The target was sarcoplasmic calcium-binding proteins I, III, and IV, from Branchiostoma lanceolatum.

Target sequence: GLNDFQKQKIKFTFDFFLDYNKDGSIQWEDFEEMIKRYKEVNKGSLSDADYKSMQASLEDEWRDLKGRADINKDDVVSWEEYLAMWEKTIATCKSVADLPAWCQNRIPFLFKGMDVSGDGIVDLEEFQNYCKNFQLQCADVPAVYNVITDGGKVTFDLNRYKELYYRLLTSPAADAGNTLMGQKP

Starting minibinder, 64 residues: MTPEEVEKLMAELLETEKKLGPDDPKTKKLLKKLSSIDASEYSEEFQRLIRMFFFLYFFFNSSR

Computed backbone of the complex, before any changes:
Amino acid sequence: GLNDFQKQKIKFTFDFFLDYNKDGSIQWEDFEEMIKRYKEVNKGSLSDADYKSMQASLEDEWRDLKGRADINKDDVVSWEEYLAMWEKTIATCKSVADLPAWCQNRIPFLFKGMDVSGDGIVDLEEFQNYCKNFQLQCADVPAVYNVITDGGKVTFDLNRYKELYYRLLTSPAADAGNTLMGQKP
Amino acid sequence: MTPEEVEKLMAELLETEKKLGPDDPKTKKLLKKLSSIDASEYSEEFQRLIRMFFFLYFFFNSSR
Repeated sequence: GLNDFQKQKIKFTFDFFLDYNKDGSIQWEDFEEMIKRYKEVNKGSLSDADYKSMQASLEDEWRDLKGRADINKDDVVSWEEYLAMWEKTIATCKSVADLPAWCQNRIPFLFKGMDVSGDGIVDLEEFQNYCKNFQLQCADVPAVYNVITDGGKVTFDLNRYKELYYRLLTSPAADAGNTLMGQKP
Repeated sequence: MTPEEVEKLMAELLETEKKLGPDDPKTKKLLKKLSSIDASEYSEEFQRLIRMFFFLYFFFNSSR
């Protein structure tokens, strides 16, 4: 089973990235509300075909998540089912490549969301903006960034992000993966 | 910025990206301005909207 620290990290991913409606469950309505709000914000900048493409892509992601986590097949992924999926995954997972497809498919665009400049490196300013946008309780952003970069010995590139993301999802102990929640280990 | 001003910036970014592409300097400037917003100034509901916007914006651009 997972320890309390692992459950907290997995709860973070549930709350911040999946349970958009904040009803304690993940279901297709969460994705539909996301699309509806996005459509409202864009005020007609995208075509109906663009929205259908976006919907189709999110349906693929939902299908993969549901197929792995929806044990009772009621088309709702409860917190307990989400946690159970991670217990199974962590037990056999050895690298990023072993993560569920829906997790792996998110990596490029989650990284792009931090690497706003597009130069392949998340700098301190970009990481600070990420913390602000996600309302992370980070008392000392430069100190957290210093952990990510190992005192300047490594760059915060896609490969480093993959390492941190994997540690966030799977590690039983406080480590560098905590930095994606705005925390030092 | 007010929530209304943030939403206007989001709309402007989407329109600009559609017309000029994601790599155009004008698109990048709008994206940088939006990305620098401190979400702590806003309601929890609006914070979720900001996170949702970035998720879908980059998700959609990655699929193209």

Every structure and every verdict on binding here was computed, not measured in an experiment.

Round 1 tried L49Q, in the binder's third helix, and the predicted effect was slightly negative. Leu49 had rested against the target's Arg37 and Val41. The glutamine kept Arg37 but traded Val41 for Tyr20, and the binder's Met10 also came away from Val41. A polar amide is probably a poorer partner than leucine for that valine. The starting sequence remained the working design.

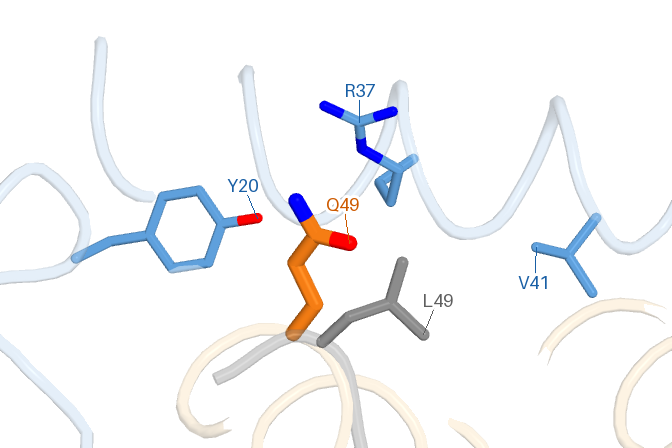
L49Q beside target Tyr20, Arg37 and Val41, with the old side chain in gray, the new one in orange and target residues in blue. Only one of the repeated predictions is pictured each time, with dashes for its possible hydrogen bonds; the text counts only contacts that most of the models share.

In round 2, S35Q in the second helix left predicted binding about the same. Ser35 had made a backbone hydrogen bond to the target's Asn133. Glutamine preserved it, reached Val116 and added a hydrogen bond to the backbone of Gly113. However, the binder's Ala39 lost its backbone bond to target Lys132, which may have offset those gains. The substitution was not kept.

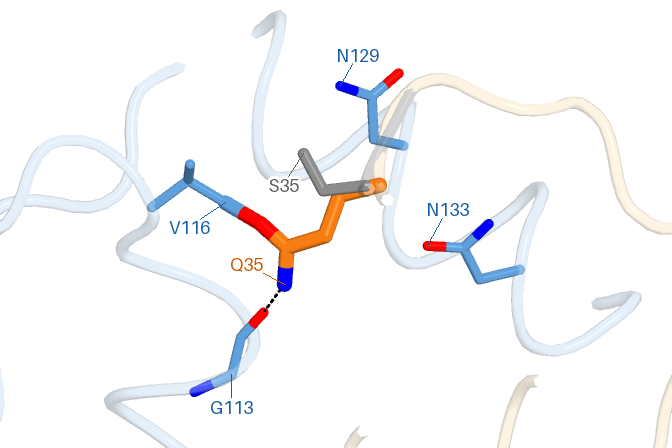
S35Q with target Gly113, Val116, Asn129 and Asn133.

Round 3 put Q47R into the third helix, with a neutral predicted effect. Gln47 had lain against the target's Gln135, and arginine added a hydrogen bond to that residue. Meanwhile the backbone bonds from binder Ser35, Ile37 and Ala39 to target Lys132 and Asn133 disappeared. It looked like an exchange of polar contacts with no net benefit, and Gln47 stayed.

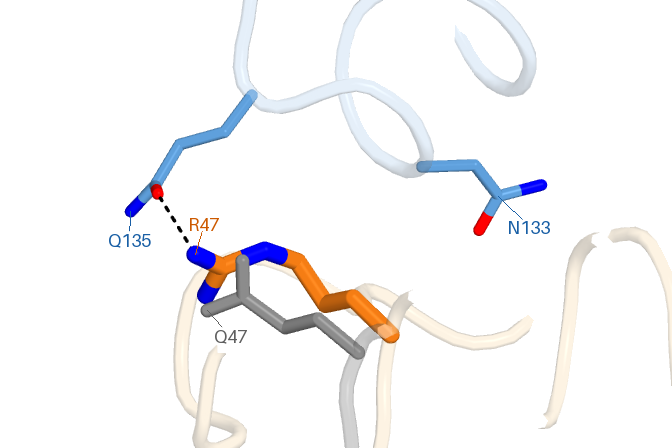
Q47R near target Asn133 and Gln135.

L56F, in round 4, was expected to give a weaker binder. From the third helix, Leu56 had sat among the target's Met34, Tyr38 and Met54. Phenylalanine touched these and reached Ile35 and Leu58 as well, yet the binder's loop from Ile37 to Ala39 lost contacts with target Lys132 and Asn133. The rigid ring may have fitted this hydrophobic pocket only by shifting the binder, so touching more of the target did not mean fitting it better.

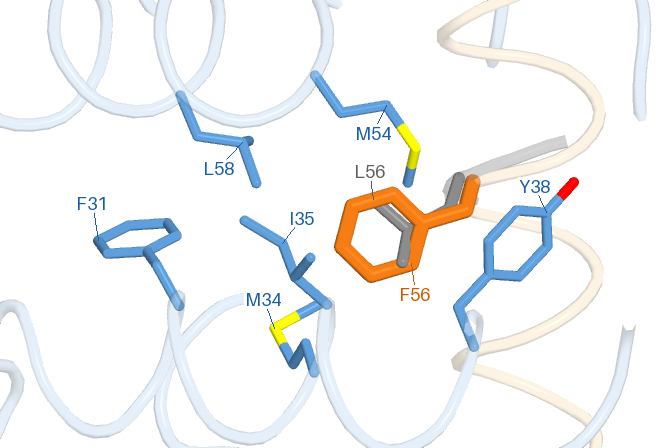
L56F among target Phe31, Met34, Ile35, Tyr38, Met54 and Leu58.

Round 5 combined L56I and F59V, and the predicted effect was negative. Isoleucine kept the same target neighbours as Leu56. One helical turn along, Phe59 had spanned the target's Ser57, Leu58 and Phe109, whereas valine reached only Phe109. The shorter reach is a plausible cause, as is placing two beta-branched residues in a helix, but neither substitution was tested alone.

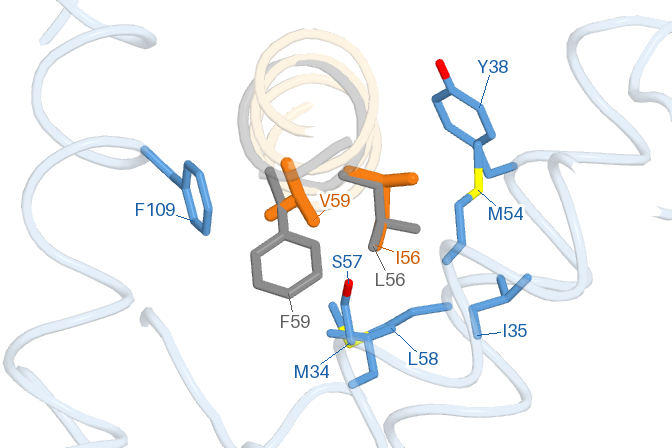
L56I and F59V with target Met34, Tyr38, Met54, Ser57, Leu58 and Phe109.

Predicted binding was essentially unmoved by L31K in round 6. Leu31, on the second helix, had leaned on the target's Val116, which the lysine only grazed. The binder's Ser35 picked up a contact with that valine, so the loss was perhaps compensated, or was minor to begin with. The working design kept its leucine.

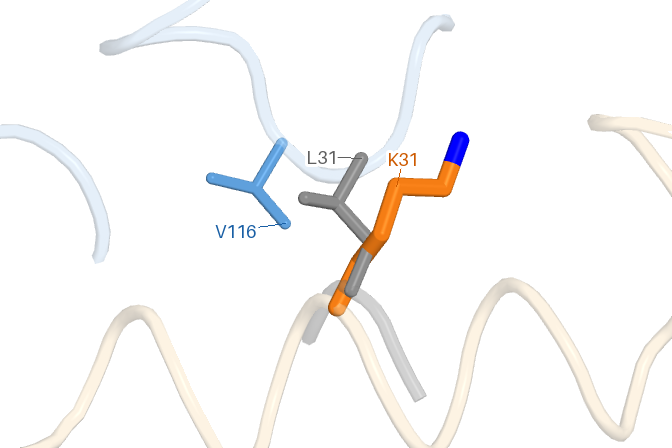
L31K next to target Val116.

Round 7 introduced K28N, R51F, L56W and S62E together, and the result was expected to be a far weaker binder. Beforehand, Lys28 had just brushed the target's Ser117, Arg51 had lain against Phe16 and Phe134, Leu56 had occupied its pocket, and Ser62 had met Phe109. The variant could not be placed reliably on the target, leaving no new contacts to interpret. An oversized tryptophan would be consistent with the phenylalanine result at position 56, although any of the four substitutions could have contributed.

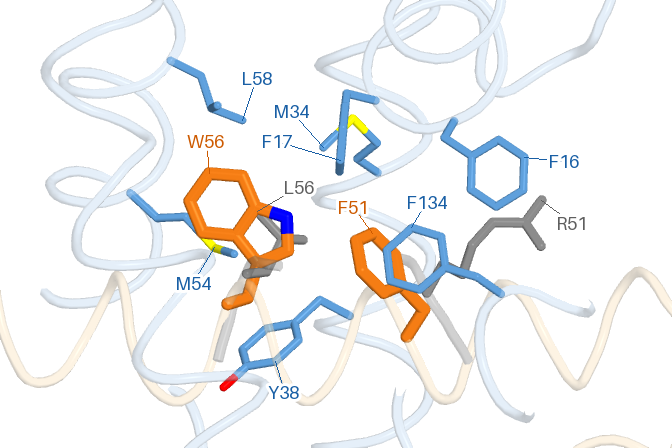
L56W and R51F with target Phe16, Phe17, Met34, Tyr38, Met54, Leu58 and Phe134.

Pairing L49V with F58I in round 8 had a negative predicted effect. Valine gave up Leu49's packing against the target's Arg37 and Val41, making only glancing contact with Tyr20 and Arg37. Isoleucine retained all of Phe58's target partners, Phe109, Lys112 and Gly113. As in round 1, position 49 had let go of Val41, which suggested that leucine's reach was useful, though losing the ring at position 58 may also have mattered.

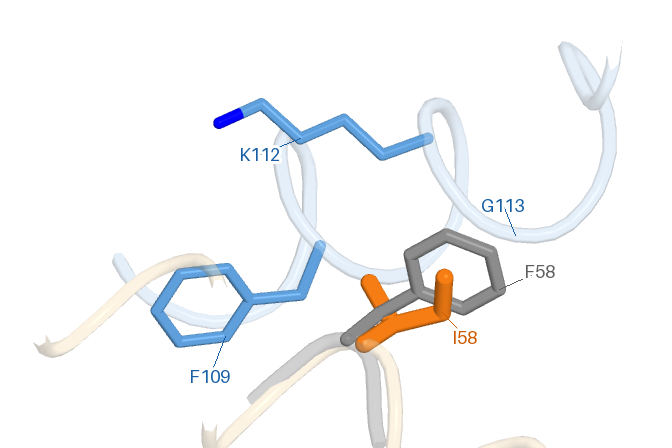
F58I against target Phe109, Lys112 and Gly113.

Round 9 tested S35T, and the prediction hardly changed. Threonine held the backbone bond to the target's Asn133 and added packing against Val116, as its extra methyl group might allow. Elsewhere, the binder's Ser36 gained a hydrogen bond to target Asn129, while its Phe55 and Ser62 lost touch with target Phe109. Gains and losses apparently balanced, and serine was retained.

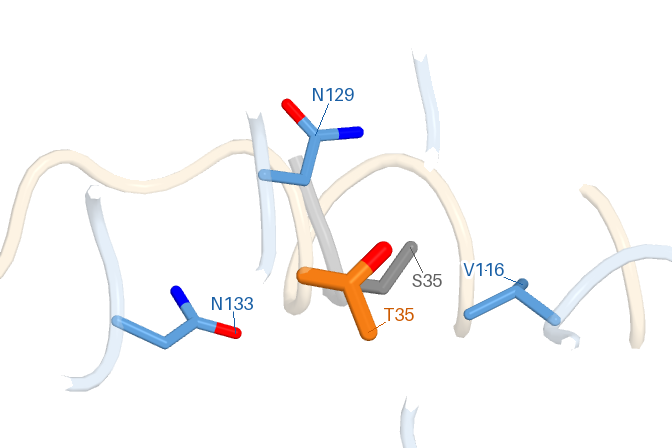
S35T with target Val116, Asn129 and Asn133.

Round 10 made two substitutions in the loop before the third helix, D38E and S40H, whose joint predicted effect was neutral. Asp38 had touched the target's Lys132, and the longer glutamate formed a salt bridge with it. His40, like the serine before it, stayed at the fringe of target Lys132 and Gln135. The loop lost its backbone bonds from Ile37 and Ala39, possibly cancelling whatever the charge pair offered. Neither substitution was carried forward.

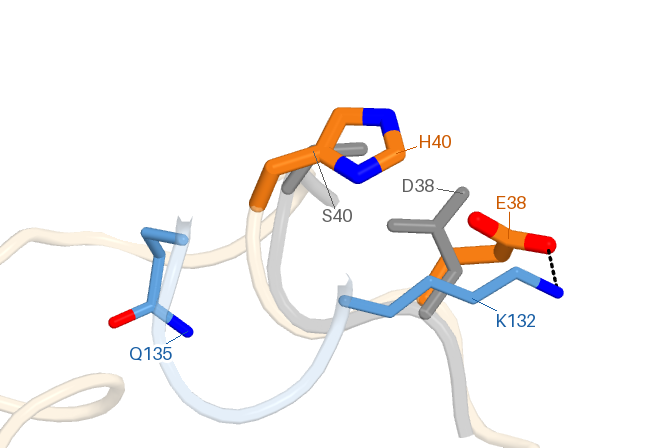
D38E and S40H beside target Lys132 and Gln135.

Round 11 brought A11M and M52F, and this design was expected to be a stronger binder. In the first helix, Ala11 had scarcely reached the target's Val41, Asn42 and Ser45, whereas methionine settled against Lys43. In the third helix, Met52 had lain among target Tyr20, Met34, Arg37 and Tyr38. Phenylalanine kept the first two and exchanged the others for Phe17, an aromatic neighbour that could suit its ring. This round alone could not separate the two substitutions, and both entered the working design.

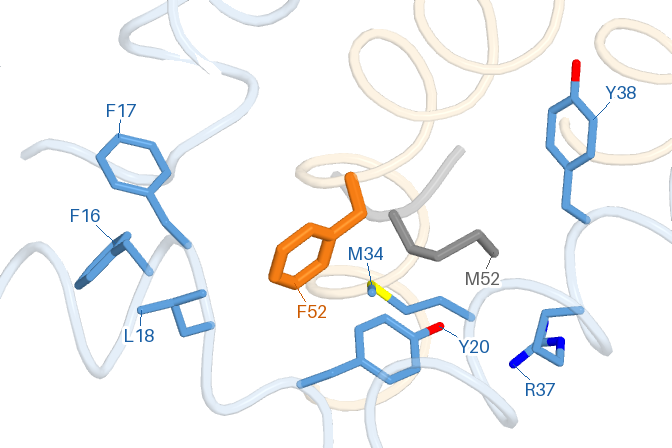
M52F among target Phe16, Phe17, Tyr20, Met34, Arg37 and Tyr38.

Round 12 reversed one of them with M11A, and the predicted effect was slightly positive. The contact with the target's Lys43 went, leaving alanine only faintly in touch with Val41. Methionine's extra reach had apparently bought nothing. This became the working design, and because it differed from the start only by M52F, the earlier gain could be assigned to Phe52.

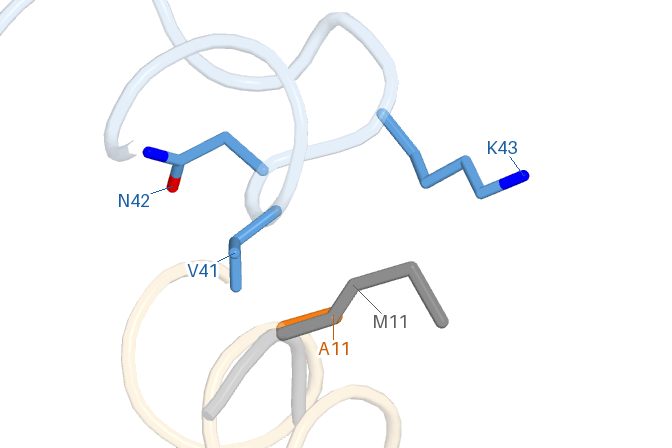
M11A near target Val41, Asn42 and Lys43.

With F52N and F55Q, round 13 produced what was expected to be a much weaker binder. Asn52 kept the target's Met34 but lost Phe17 and Tyr20. Phe55 had nestled against target Arg106, Phe109 and Leu110, and glutamine replaced all that with a hydrogen bond to Arg106. Amides are costly to strip of water and cover less nonpolar surface than phenyl rings, which probably explained why the pair fared so badly at the hydrophobic centre of the interface.

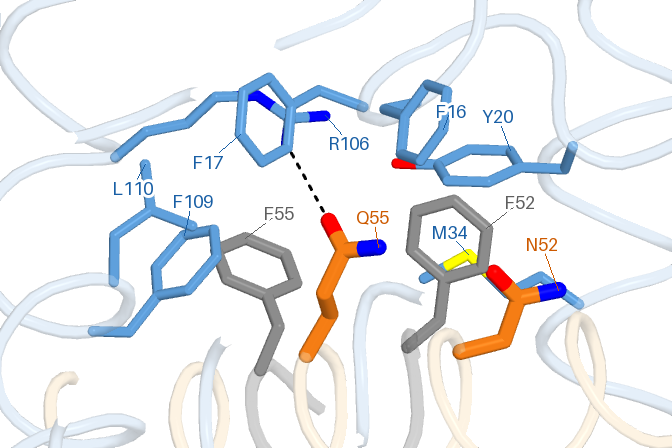
F55Q and F52N with target Phe17, Tyr20, Met34, Arg106, Phe109 and Leu110.

The predicted effect of S35A, in round 14, was negative. Alanine kept both of serine's interactions, the packing against the target's Val116 and the backbone bond to Asn133. Far away, the binder's Phe60 shifted from target Leu58 toward Leu46 and Asp50. These contacts did not explain the result. Since glutamine and threonine had been tolerated in the starting design, the position may prefer a polar side chain.

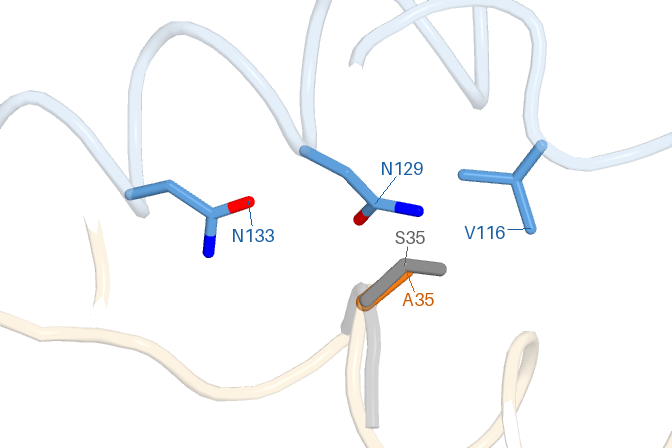
S35A with target Val116, Asn129 and Asn133.

Round 15 repeated S35A alongside S63N and was likewise expected to yield a weaker binder than the working design. Ala35 made the same contacts as before. Ser63, near the end of the third helix, had lacked a steady partner, and asparagine only skimmed the target's Ser53 and Ser57. That marginal addition seemed insufficient to make up for the alanine, and both serines stayed.

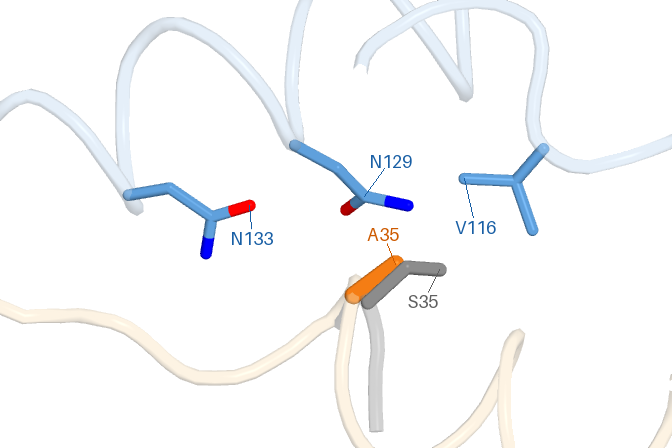
S35A, as made in round 15, beside target Val116, Asn129 and Asn133.

Round 16 changed the third helix with F46M, F52M, L56M and F59L, and the predicted effect was positive. Phe46 had been at the edge of the target's Arg37, and Met46 made no lasting contact. Met52 returned to its original place among target Tyr20, Met34, Arg37 and Tyr38. Leu56 had been touching only Met34 and Tyr38 in the working design, and methionine extended that to Ile35, Met54 and Leu58. Leu59 kept target Leu58 and Phe109 while giving up Ser57.

Met56 thus reached the same residues as the phenylalanine of round 4, but without the accompanying loss of loop contacts. A flexible, unbranched chain may fill that pocket more comfortably, although no variant isolated its contribution. All four substitutions passed into the working design.

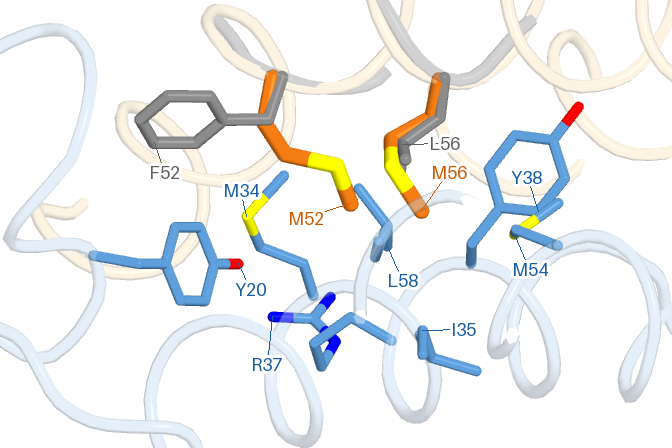
F52M and L56M among target Tyr20, Met34, Ile35, Arg37, Tyr38, Met54 and Leu58.

In round 17, L14W with L59F was expected to make a weaker binder. Leu14, in the first helix, had rested on the target's Tyr38 and Asn42. Tryptophan added Ser45 and Leu46, with a hydrogen bond to the Ser45 backbone, and Phe59 regained target Ser57. At the same time, the binder's Phe60 lost target Leu46 and Asp50, and its Met56 lost Met54. The larger rings may have crowded neighbours that were already well seated, and neither was kept.

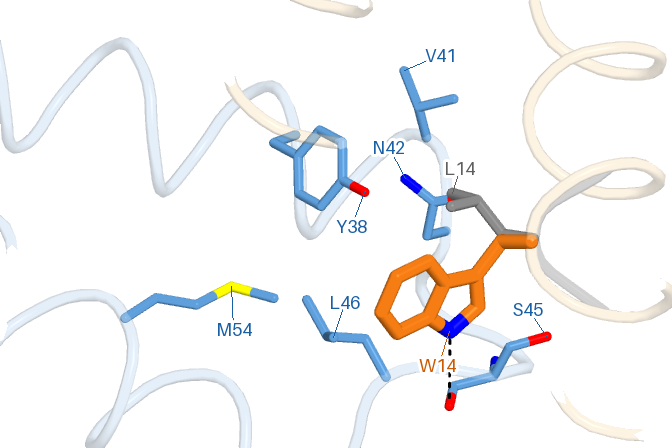
L14W with target Tyr38, Val41, Asn42, Ser45, Leu46 and Met54.

The best design overall was the one from round 16, which was expected to be a far stronger binder than the start and had a confidently predicted interface. Positions 11 and 52 had returned to their original residues, so its net substitutions were F46M, L56M and F59L.

Final sequence: MTPEEVEKLMAELLETEKKLGPDDPKTKKLLKKLSSIDASEYSEEMQRLIRMFFFMYFLFNSSR

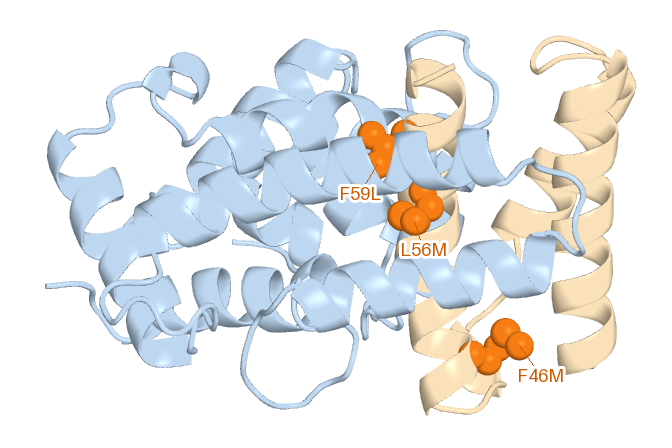
The whole final complex, with the target in pale blue, the binder in pale orange and the side chains that differ from the start as orange spheres.

For this target, the predictions favored a binder whose third helix laid a hydrophobic face across the target's Met34, Tyr38, Met54, Leu58 and Phe109. Binder position 52 worked with methionine or phenylalanine, the latter being better in the starting background, and position 55 was well served by phenylalanine. The best combination had flexible methionine at 56 and leucine at 59, flanked by Leu49, Phe58 and Phe60, with Leu14 contributing from the first helix. Around that core, it kept a small polar residue at 35, backbone hydrogen bonds to target Lys132 and Asn133, and salt bridges from binder Glu7 and Lys18 to target Arg37 and Asp50, though those bridges were never tested by substitution.

The predictions argued against amides at 52 and 55 together, phenylalanine at 56, alanine at 35 and, mildly, glutamine at 49. Tryptophan at 14 or 56 and valine at 49 or 59 also appeared in designs predicted to be weaker, but always with other substitutions. Extra hydrogen bonds or a salt bridge at the rim made little difference. What the predictions favored most was nonpolar side chains that filled the central pocket while leaving the surrounding contacts in place.